The target is an alpha/beta hydrolase fold domain-containing protein from Paenibacillus.

Target sequence: MIIGGVSAGGNLTAALLMNIRDTKTPMPAGGVMISPWIDLGQTGDTYITKEGVDPVVTKEALVQLADNYLNGVSPNVPYASPIYGDLRGLPPIYVMVGESEIMLRESLTFVAQAALAGVDIRFRSWPSMFHNWLSFYSSLEEAKEGIISAGNFMNELYEKH

Starting nanobody, numbered sequentially along its chain: QVQLQESGGGLVQAGGSLRLSCAASGTIGSFFANGWYRQAPGKERELVAGITIYGYIDYADSVKSRFTISRDNAKNTVYLQMNSLKPEDTAVYYCAAIRFDYYVYIYWGQGTQVTVSS

The two are predicted to dock like this:
């Protein structure tokens, strides 16, 4: 079984894998995180430097959404912001992000931390792509390419079994 | 072609300090992250401290407030300042550097011995 998600679903993917590891439940073969929103404190520099470039989301909207979700809980807790989690023992993970996304930095941070933790982590960014660009698969070639890339990763995991 | 060279290890009494250095050479450009790992006899290699090019830093709980990781991009060198050393800090310390190319690659140094006597 491979699990995956987009945006907040990418957060849930990472959080679920950490929970599965911590509860010693049978581990999925891998995870796919697409445009993941994994820093609920919005601390990355791309929240500022990509402001107005990402046409889908704004830092202001994400701050509001995070405040509502957290309801006074610190954004630094690992299950709220996987960039603060212990990533040791997680299965292979593929992180995909558009280079125009305000969430770009937290993907790069997560990938680097996973690599430091010994995770088989894969990463690809798409020039000019914005938050959740894969949802445009019916009309955007880069979205189709992204879906195919995710499929190739999943096939690689299947072939290693 | 990437080579990592650790220096600064040695024998020190408990309570003392050491500063480890890791200089990178080769044809490879910048790294996305650097780490210091240690391995004591009979134990698995563990992450001690990590730093990303974006300023994120993480420490193992056992070394928090005592160790400080830093990076000098101009010299392509990573440091580990180790203060208030304890006998349980005795290990071979390895530096690592991380690059991305769809796969993530970790380059390792040869290691430097740190021995803390009581």
């Amino acid at each position: 079984m491979i699990i995956g998600g987009v945006s907040a679903g990418g957060n849930l993917t990472a959080a679920l894998l950490m929970n599965i590891r911590d509860t010693k439940t049978p581990m999925p073969a891998g995870g796919v995180m697409i445009s993941p929103w994994i820093d609920l404190g919005q601390t990355g520099d791309t929240y500022i430097t990509k402001e107005g470039v990402d046409p889908v989301v704004t830092k202001e909207a994400l701050v509001q959404l995070a405040d509502n979700y957290l309801n006074g809980v610190s954004p630094n807790v690992p299950y709220a912001s996987p960039i603060y989690g212990d990533l040791r023992g997680l299965p292979p993970i593929y992180v995909m992000v558009g280079e125009s996304e305000i969430m770009l930095r937290e993907s790069l941070t997560f990938v680097a931390q996973a690599a430091l933790a010994g995770v088989d982590i894969r990463f690809r960014s798409w020039p000019s792509m914005f938050h959740n660009w894969l949802s445009f698969y019916s009309s955007l070639e880069e979205a189709k390419e992204g879906i195919i890339s995710a499929g190739n990763f999943m096939n690689e995991l299947y072939e290693k079994h | 072609q990437v080579q990592l060279q650790e220096s600064g290890g040695g024998l020190v009494q408990a309570g003392g300090s050491l500063r480890l250095s890791c200089a990178a050479s080769g044809t490879i450009g910048s790294f996305f992250a650097n780490g210091w790992y240690r391995q004591a006899p009979g134990k698995e290699r563990e992450l001690v401290a990590g730093i990303t090019i974006y300023g994120y830093i993480d420490y193992a709980d056992s070394v928090k407030s005592r160790f400080t990781i830093s990076r000098d991009n101009a010299k392509n060198t990573v440091y580990l300042q180790m203060n208030s050393l304890k006998p349980e800090d005795t290990a071979v310390y390895y530096c690592a550097a991380i690059r991305f190319d769809y796969y993530v690659y970790i380059y390792w140094g040869q290691g430097t011995q740190v021995t803390v006597s009581s």

All structures and outcomes here are model predictions, and none has been checked by experiment.

The first round introduced T52N/Y56L/F100L/Y103R. In the binder's CDR2, Thr52 had rested on target Ala112, while Tyr56 hydrogen-bonded to the backbone of target Ile83 and lay against Tyr84, Thr109 and Gln113. In CDR3, Phe100 touched target Val111 and Tyr103 touched target Arg122. The combination was predicted to reduce affinity. No reliable pose emerged, so no single replacement could be blamed, and the starting design was kept.

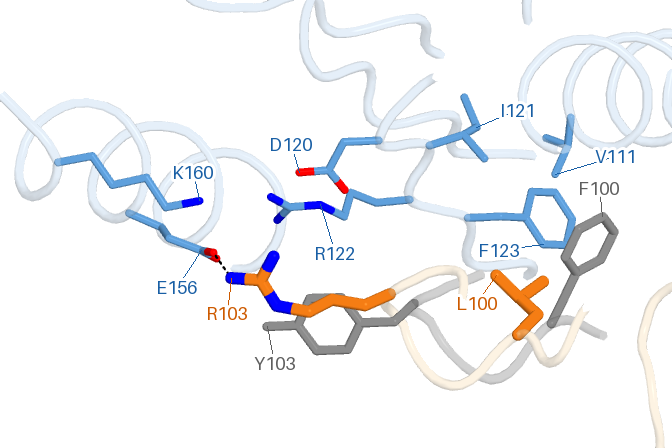
Y103R and F100L near target Val111, Arg122 and Phe123, with old side chains gray, new ones orange and target residues blue. Only one of the repeated predictions is pictured each time, with dashes for its possible hydrogen bonds; the text goes by what most predictions agree on, which may be fewer bonds.

Round two tried Y56F/Y103L, removing the hydroxyl that could bond to target Ile83 and the ring that lay on target Arg122. The variant's predicted affinity was lower than that of the starting design. Its placement was uncertain, leaving open which of the two tyrosines was missed.

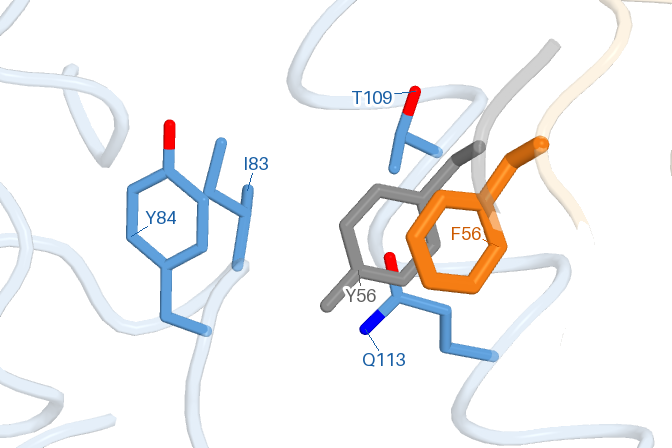
Y56F beside target Ile83, Tyr84, Thr109 and Gln113.

Round three made G50I/Y54T/I98M/F100M. In CDR2, Gly50 had only grazed target Leu116, and Tyr54 had hydrogen-bonded to target Arg105 while leaning on it and Leu108. In CDR3, Ile98 covered target Ala115 and Leu116, and Phe100 met target Val111. With these replacements, the modelled association deteriorated. No dependable pose formed, perhaps because so much of the nonpolar contact surface was reshaped at once.

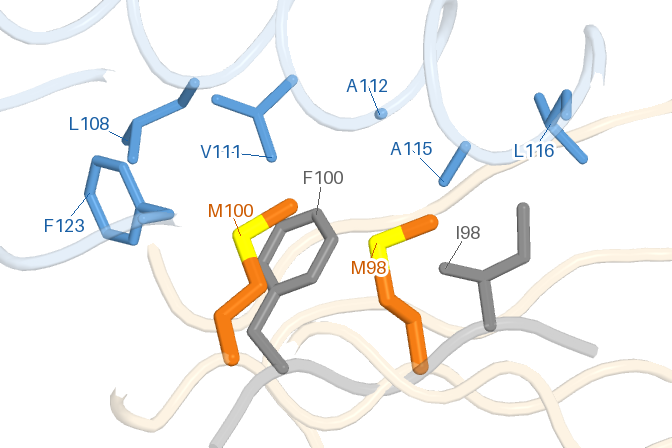
F100M and I98M near target Val111, Ala115 and Leu116.

Round four applied T52D/Y54F to the CDR2 residues that touched target Ala112 (Thr52) and target Arg105 and Leu108 (Tyr54). The binder was now predicted to bind more readily, and this became the best design so far. In a shifted pose, binder Asp52 formed a salt bridge with target Arg105, and Phe54 stayed on target Leu108. Binder Tyr56 reached target Asp45 and Arg105, and Tyr102 hydrogen-bonded to target Arg122. Binder Ala33 left target Leu116, and the bonds from Tyr37 and Tyr56 to the target backbone disappeared. The charge pair may have outweighed these losses, though neither replacement was tried alone.

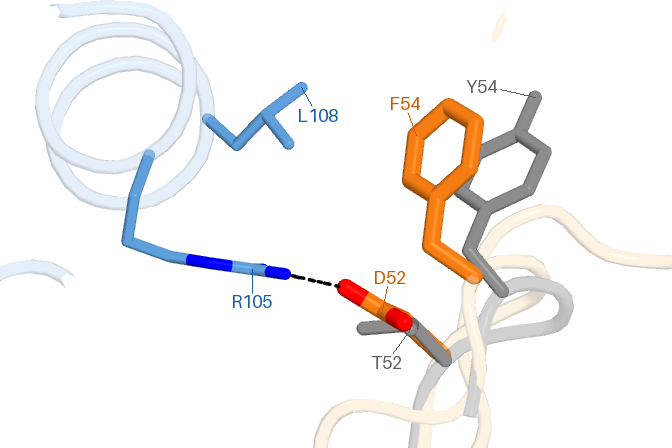
Y54F and T52D near target Arg105 and Leu108, with the old binder laid onto the new pose.

Round five tested F54R, exchanging the ring on target Leu108 for a charged side chain. Predicted binding trailed that of the best design so far by a wide margin, and the binder could not be placed reliably. Arginine was probably a poor partner both for the leucine and for the positive charge of nearby target Arg105.

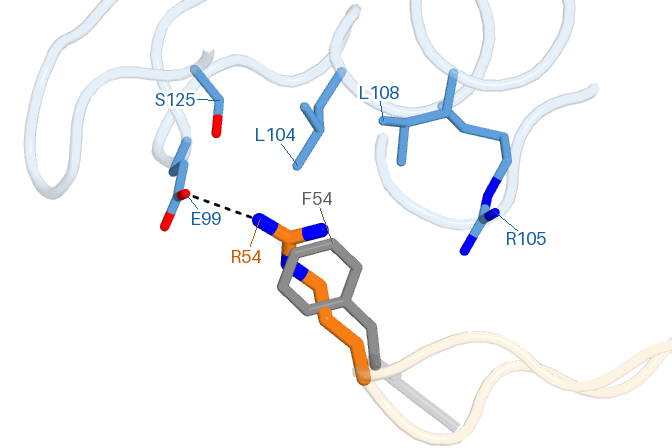
F54R near target Arg105 and Leu108.

Round six made D58T in CDR2, where Asp58 had no lasting contact with the target. Introducing it raised predicted binding greatly, and it was carried forward. Binder Thr58 hydrogen-bonded to target Gln113, and the pose moved again. In CDR1, Phe32 settled on target Val111 and Ala112, and Ala33 returned to target Leu116. The Asp52 salt bridge was lost, along with the contacts of binder Tyr37 with target Leu116 and binder Tyr56 with target Asp45. Removing an unpaired charge may have let the binder sit better on this largely nonpolar helix.

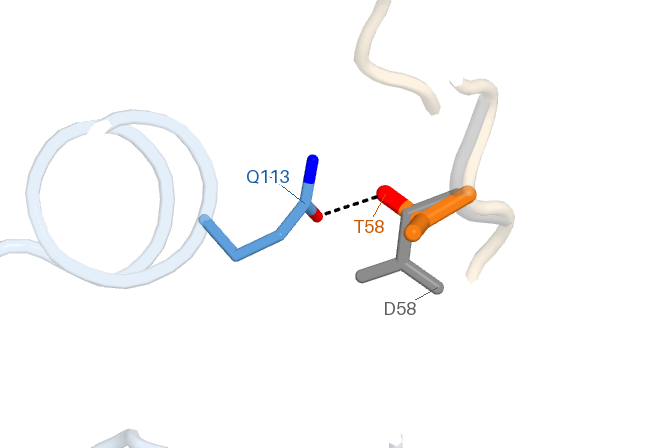
D58T beside target Gln113, with the old binder laid onto the new pose.

Round seven introduced F100L/D101G in CDR3. Phe100 by then touched target Val111 and Phe123, while Asp101 only brushed the latter. The pair was predicted to enhance affinity and joined the best design so far. Binder Leu100 kept only the Phe123 contact, and Gly101 remained peripheral. Binder Tyr103 gained a hydrogen bond to target Glu156, while Val104 left target Ala115. Glycine may have eased the loop's turn or removed an unhelpful charge, but its effect could not be separated from the leucine's.

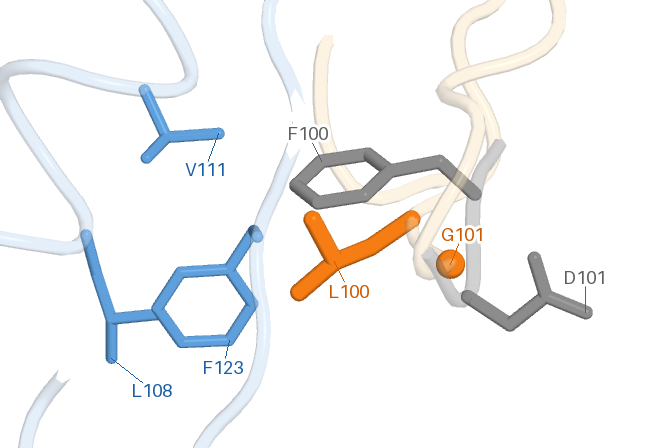
F100L and D101G near target Leu108, Val111 and Phe123.

Round eight tried Y56L alone, at a tyrosine lying against target Tyr84, Thr109 and Gln113. Affinity appeared about the same in the prediction, so the replacement was not kept. Binder Leu56 touched only target Gln113, but Asp52 gained a hydrogen bond to that glutamine and Val104 regained target Ala115. These gains may have offset the loss of the ring, which seemed dispensable in this pose.

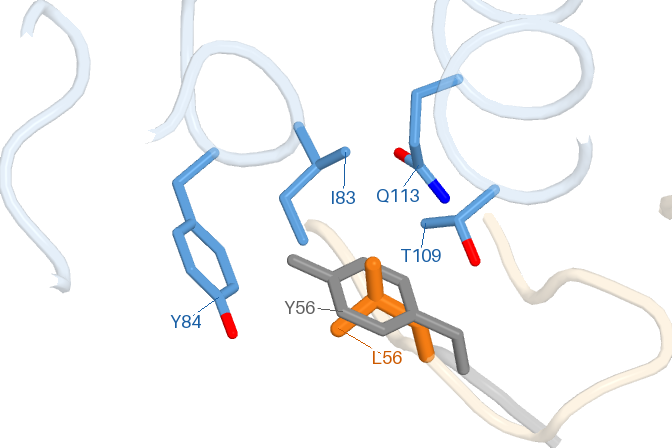
Y56L beside target Tyr84, Thr109 and Gln113.

Round nine made N34T at a CDR1 residue that scarcely reached target Leu116. With N34T, the computed association weakened, and the variant was set aside. Binder Thr34 was just as marginal to the interface, so the contacts did not explain the decline.

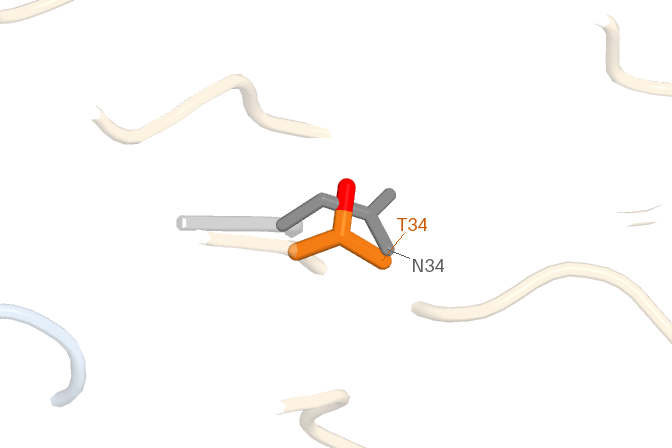
N34T, with no target residue close enough to be drawn.

Round ten applied Y102I/V104W in CDR3. Tyr102 had lain on target Tyr94 and Arg122, with a main-chain hydrogen bond to the backbone of target Phe123, and Val104 had touched target Ile121. The binder was now expected to bind far less readily, and no trustworthy pose was found. Isoleucine lacks the flat ring that covered those side chains, and tryptophan may have been too large for the valine's place. Either could have disturbed the loop's pairing with the target strand.

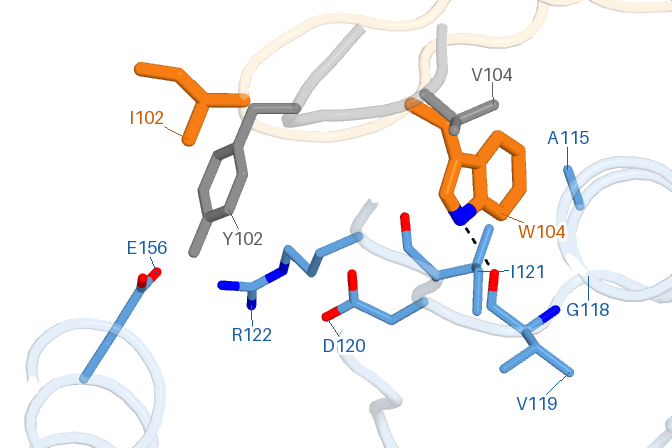
Y102I and V104W near target Ala115, Ile121 and Arg122.

Round eleven tested Y103R, replacing a tyrosine that rested on target Arg122 and hydrogen-bonded to target Glu156. Predicted binding resembled that of the best design so far, which stayed unchanged. Binder Arg103 still lay on Arg122 and formed a salt bridge with Glu156, while Val104 recovered target Ala115. However, the new positive charge sat close to target Arg122 and Lys160, so attraction and repulsion plausibly cancelled.

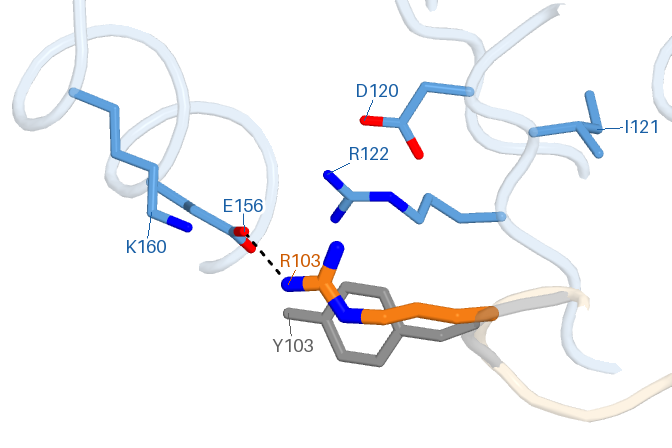
Y103R among target Arg122, Glu156 and Lys160.

Round twelve combined G29E/Y56L/Y103Q/V104P. Gly29 in CDR1 had no stable target contact, and Tyr56 lay on target Tyr84, Thr109 and Gln113. Tyr103 engaged target Arg122 and Glu156, and Val104 touched target Ile121. Introducing the set raised predicted binding, and all four were carried forward.

Binder Glu29 still made no steady contact. Leu56 touched target Tyr84 and Gln113, hydrogen-bonding to the latter through its own backbone. Gln103 kept target Arg122 but not Glu156, and Pro104 covered both target Ala115 and Ile121. Binder Asp52 also bonded to target Gln113, and Phe54 reached target Thr109. Proline may have stiffened CDR3 in a suitable shape. Since Y56L alone had been neutral, the gain probably needed one or more of the other replacements.

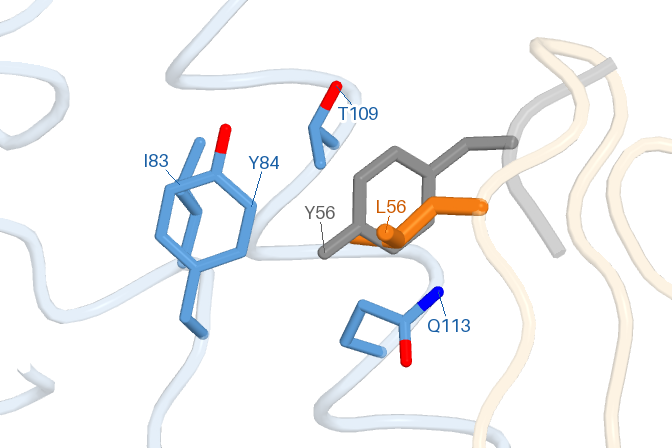
Y56L beside target Ile83, Tyr84, Thr109 and Gln113.

Round thirteen made G101W/P104M, where Gly101 had skimmed target Phe123 and Pro104 had covered target Ala115 and Ile121. The pair was predicted to reduce affinity sharply. Binder Trp101 added no substantial contact, and Met104 lost Ile121. Farther away, binder Phe32 left target Leu108, Phe54 left target Thr109, and Asp52 lost its bond to target Gln113. Binder Thr58, Leu100 and Tyr102 picked up contacts with target Gln113, Val111 and Arg122, respectively, but these did not compensate. Giving up both glycine and proline may have altered the loop's shape and unsettled the wider interface.

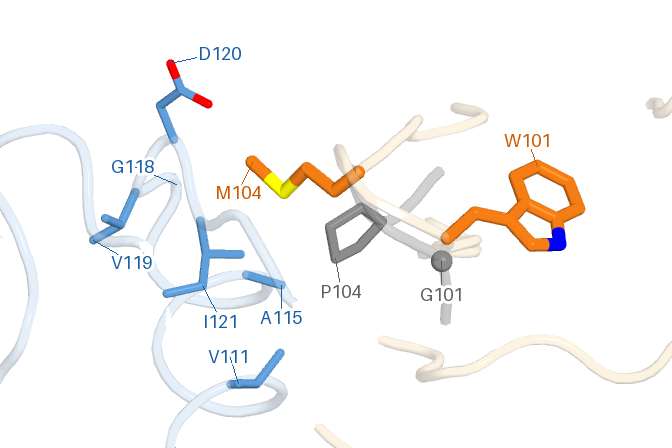
P104M and G101W near target Val111, Ala115 and Ile121.

Round fourteen tried F54V/Q103W. Phe54 had spread across target Arg105, Leu108 and Thr109, and Gln103 had rested on target Arg122. The variant's modelled affinity was far lower than that of the best design so far, with no convincing pose. Valine was probably too short to span the phenylalanine's patch, although the bulky tryptophan could also have contributed.

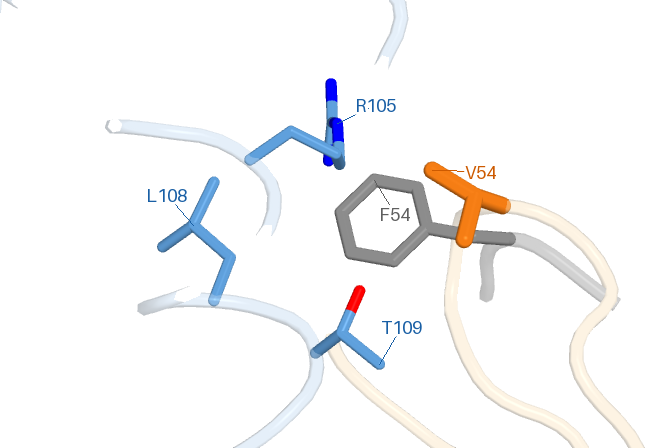
F54V facing target Arg105, Leu108 and Thr109.

Round fifteen introduced D52Y/L100T. Asp52 had touched target Ala112 and hydrogen-bonded to target Gln113, while Leu100 had lain on target Phe123. With this pair, the predicted association deteriorated severely, and the pose became uncertain. Tyrosine may have crowded the helix, or the smaller, polar threonine may have covered Phe123 poorly.

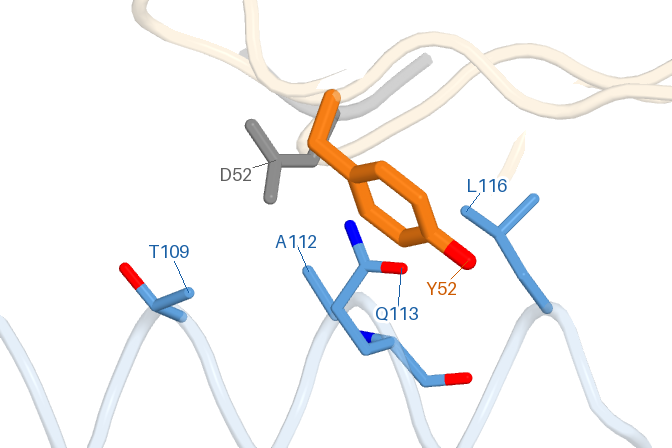
D52Y near target Ala112 and Gln113, with the variant laid onto the earlier design's pose.

Round sixteen tested Q103R at the glutamine lying on target Arg122. The binder was predicted to bind much as before, and the glutamine was retained. Binder Arg103 kept that contact and formed salt bridges with target Asp120 and Glu156, but again approached target Arg122 and Lys160. As in round eleven, the mixed charges nearby seemed to leave no net benefit.

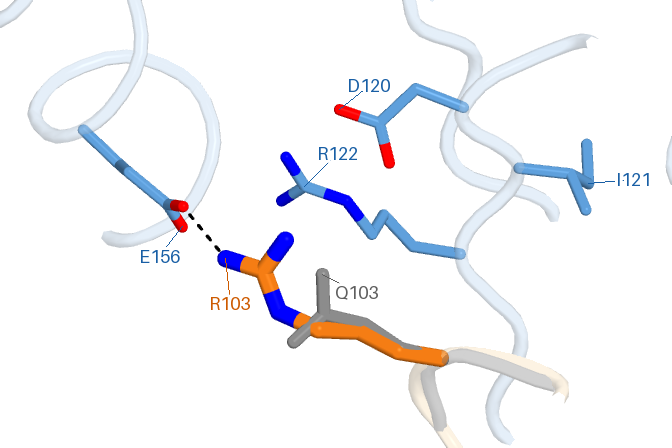
Q103R among target Asp120, Arg122 and Glu156.

Round seventeen made A33M/I51W. Ala33 in CDR1 had sat against target Leu116, which Ile51 in CDR2 barely reached. Predicted binding fell far behind that of the best design so far, and no reliable pose remained. Methionine may not have fitted the alanine's space, and tryptophan may have distorted the base of CDR2.

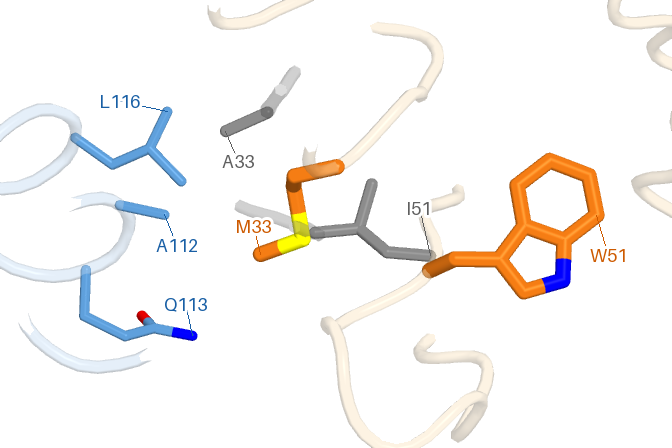
A33M and I51W near target Ala112, Gln113 and Leu116.

The best design overall came from round twelve and carried G29E/T52D/Y54F/Y56L/D58T/F100L/D101G/Y103Q/V104P. It had a confidently modelled interface and was predicted to bind far better than the starting nanobody.

Final sequence: QVQLQESGGGLVQAGGSLRLSCAASGTIESFFANGWYRQAPGKERELVAGIDIFGLITYADSVKSRFTISRDNAKNTVYLQMNSLKPEDTAVYYCAAIRLGYQPYIYWGQGTQVTVSS

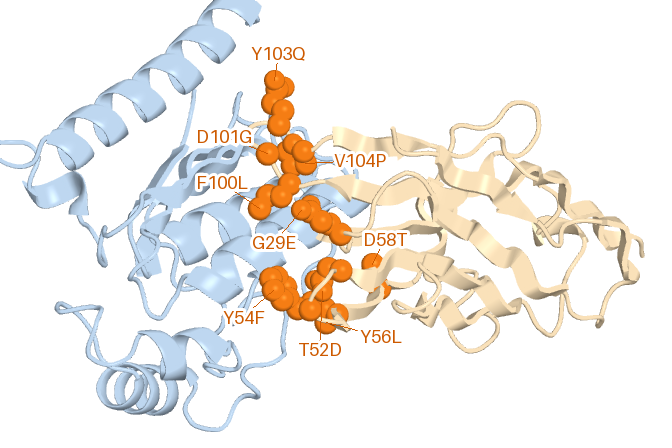
The whole final complex, with the target pale blue, the binder pale orange and side chains that differ from the start as orange spheres.

The predictions favor a binder that covers the target helix from Arg105 to Leu116 with mostly nonpolar side chains. Binder Phe32 lay on target Leu108, Val111 and Ala112, and position 54 suited an aromatic ring beside target Arg105, Leu108 and Thr109. Binder Ala33, Leu47 and Ile98 surrounded target Leu116, whose backbone bonded to Tyr37. Target Gln113 offered a polar foothold for binder Asp52 and the backbone of Leu56. At binder position 58, threonine was strongly favored over aspartate, even though its hydrogen bond was not among the final contacts.

Along the neighboring target strand, the predictions favor binder Tyr102 pairing with the backbone of Phe123 and covering Tyr94 and Arg122, a nonpolar residue at 100, and a compact one at 104 against target Ala115 and Ile121. Binder position 103 accepted tyrosine, glutamine or arginine, with no net reward for salt bridges amid mixed charges. The clearest things to avoid are arginine at 54 and threonine at 34. Large side chains at 33, 51, 52, 101 and 104 also look unfavorable, though each was tried only alongside another replacement.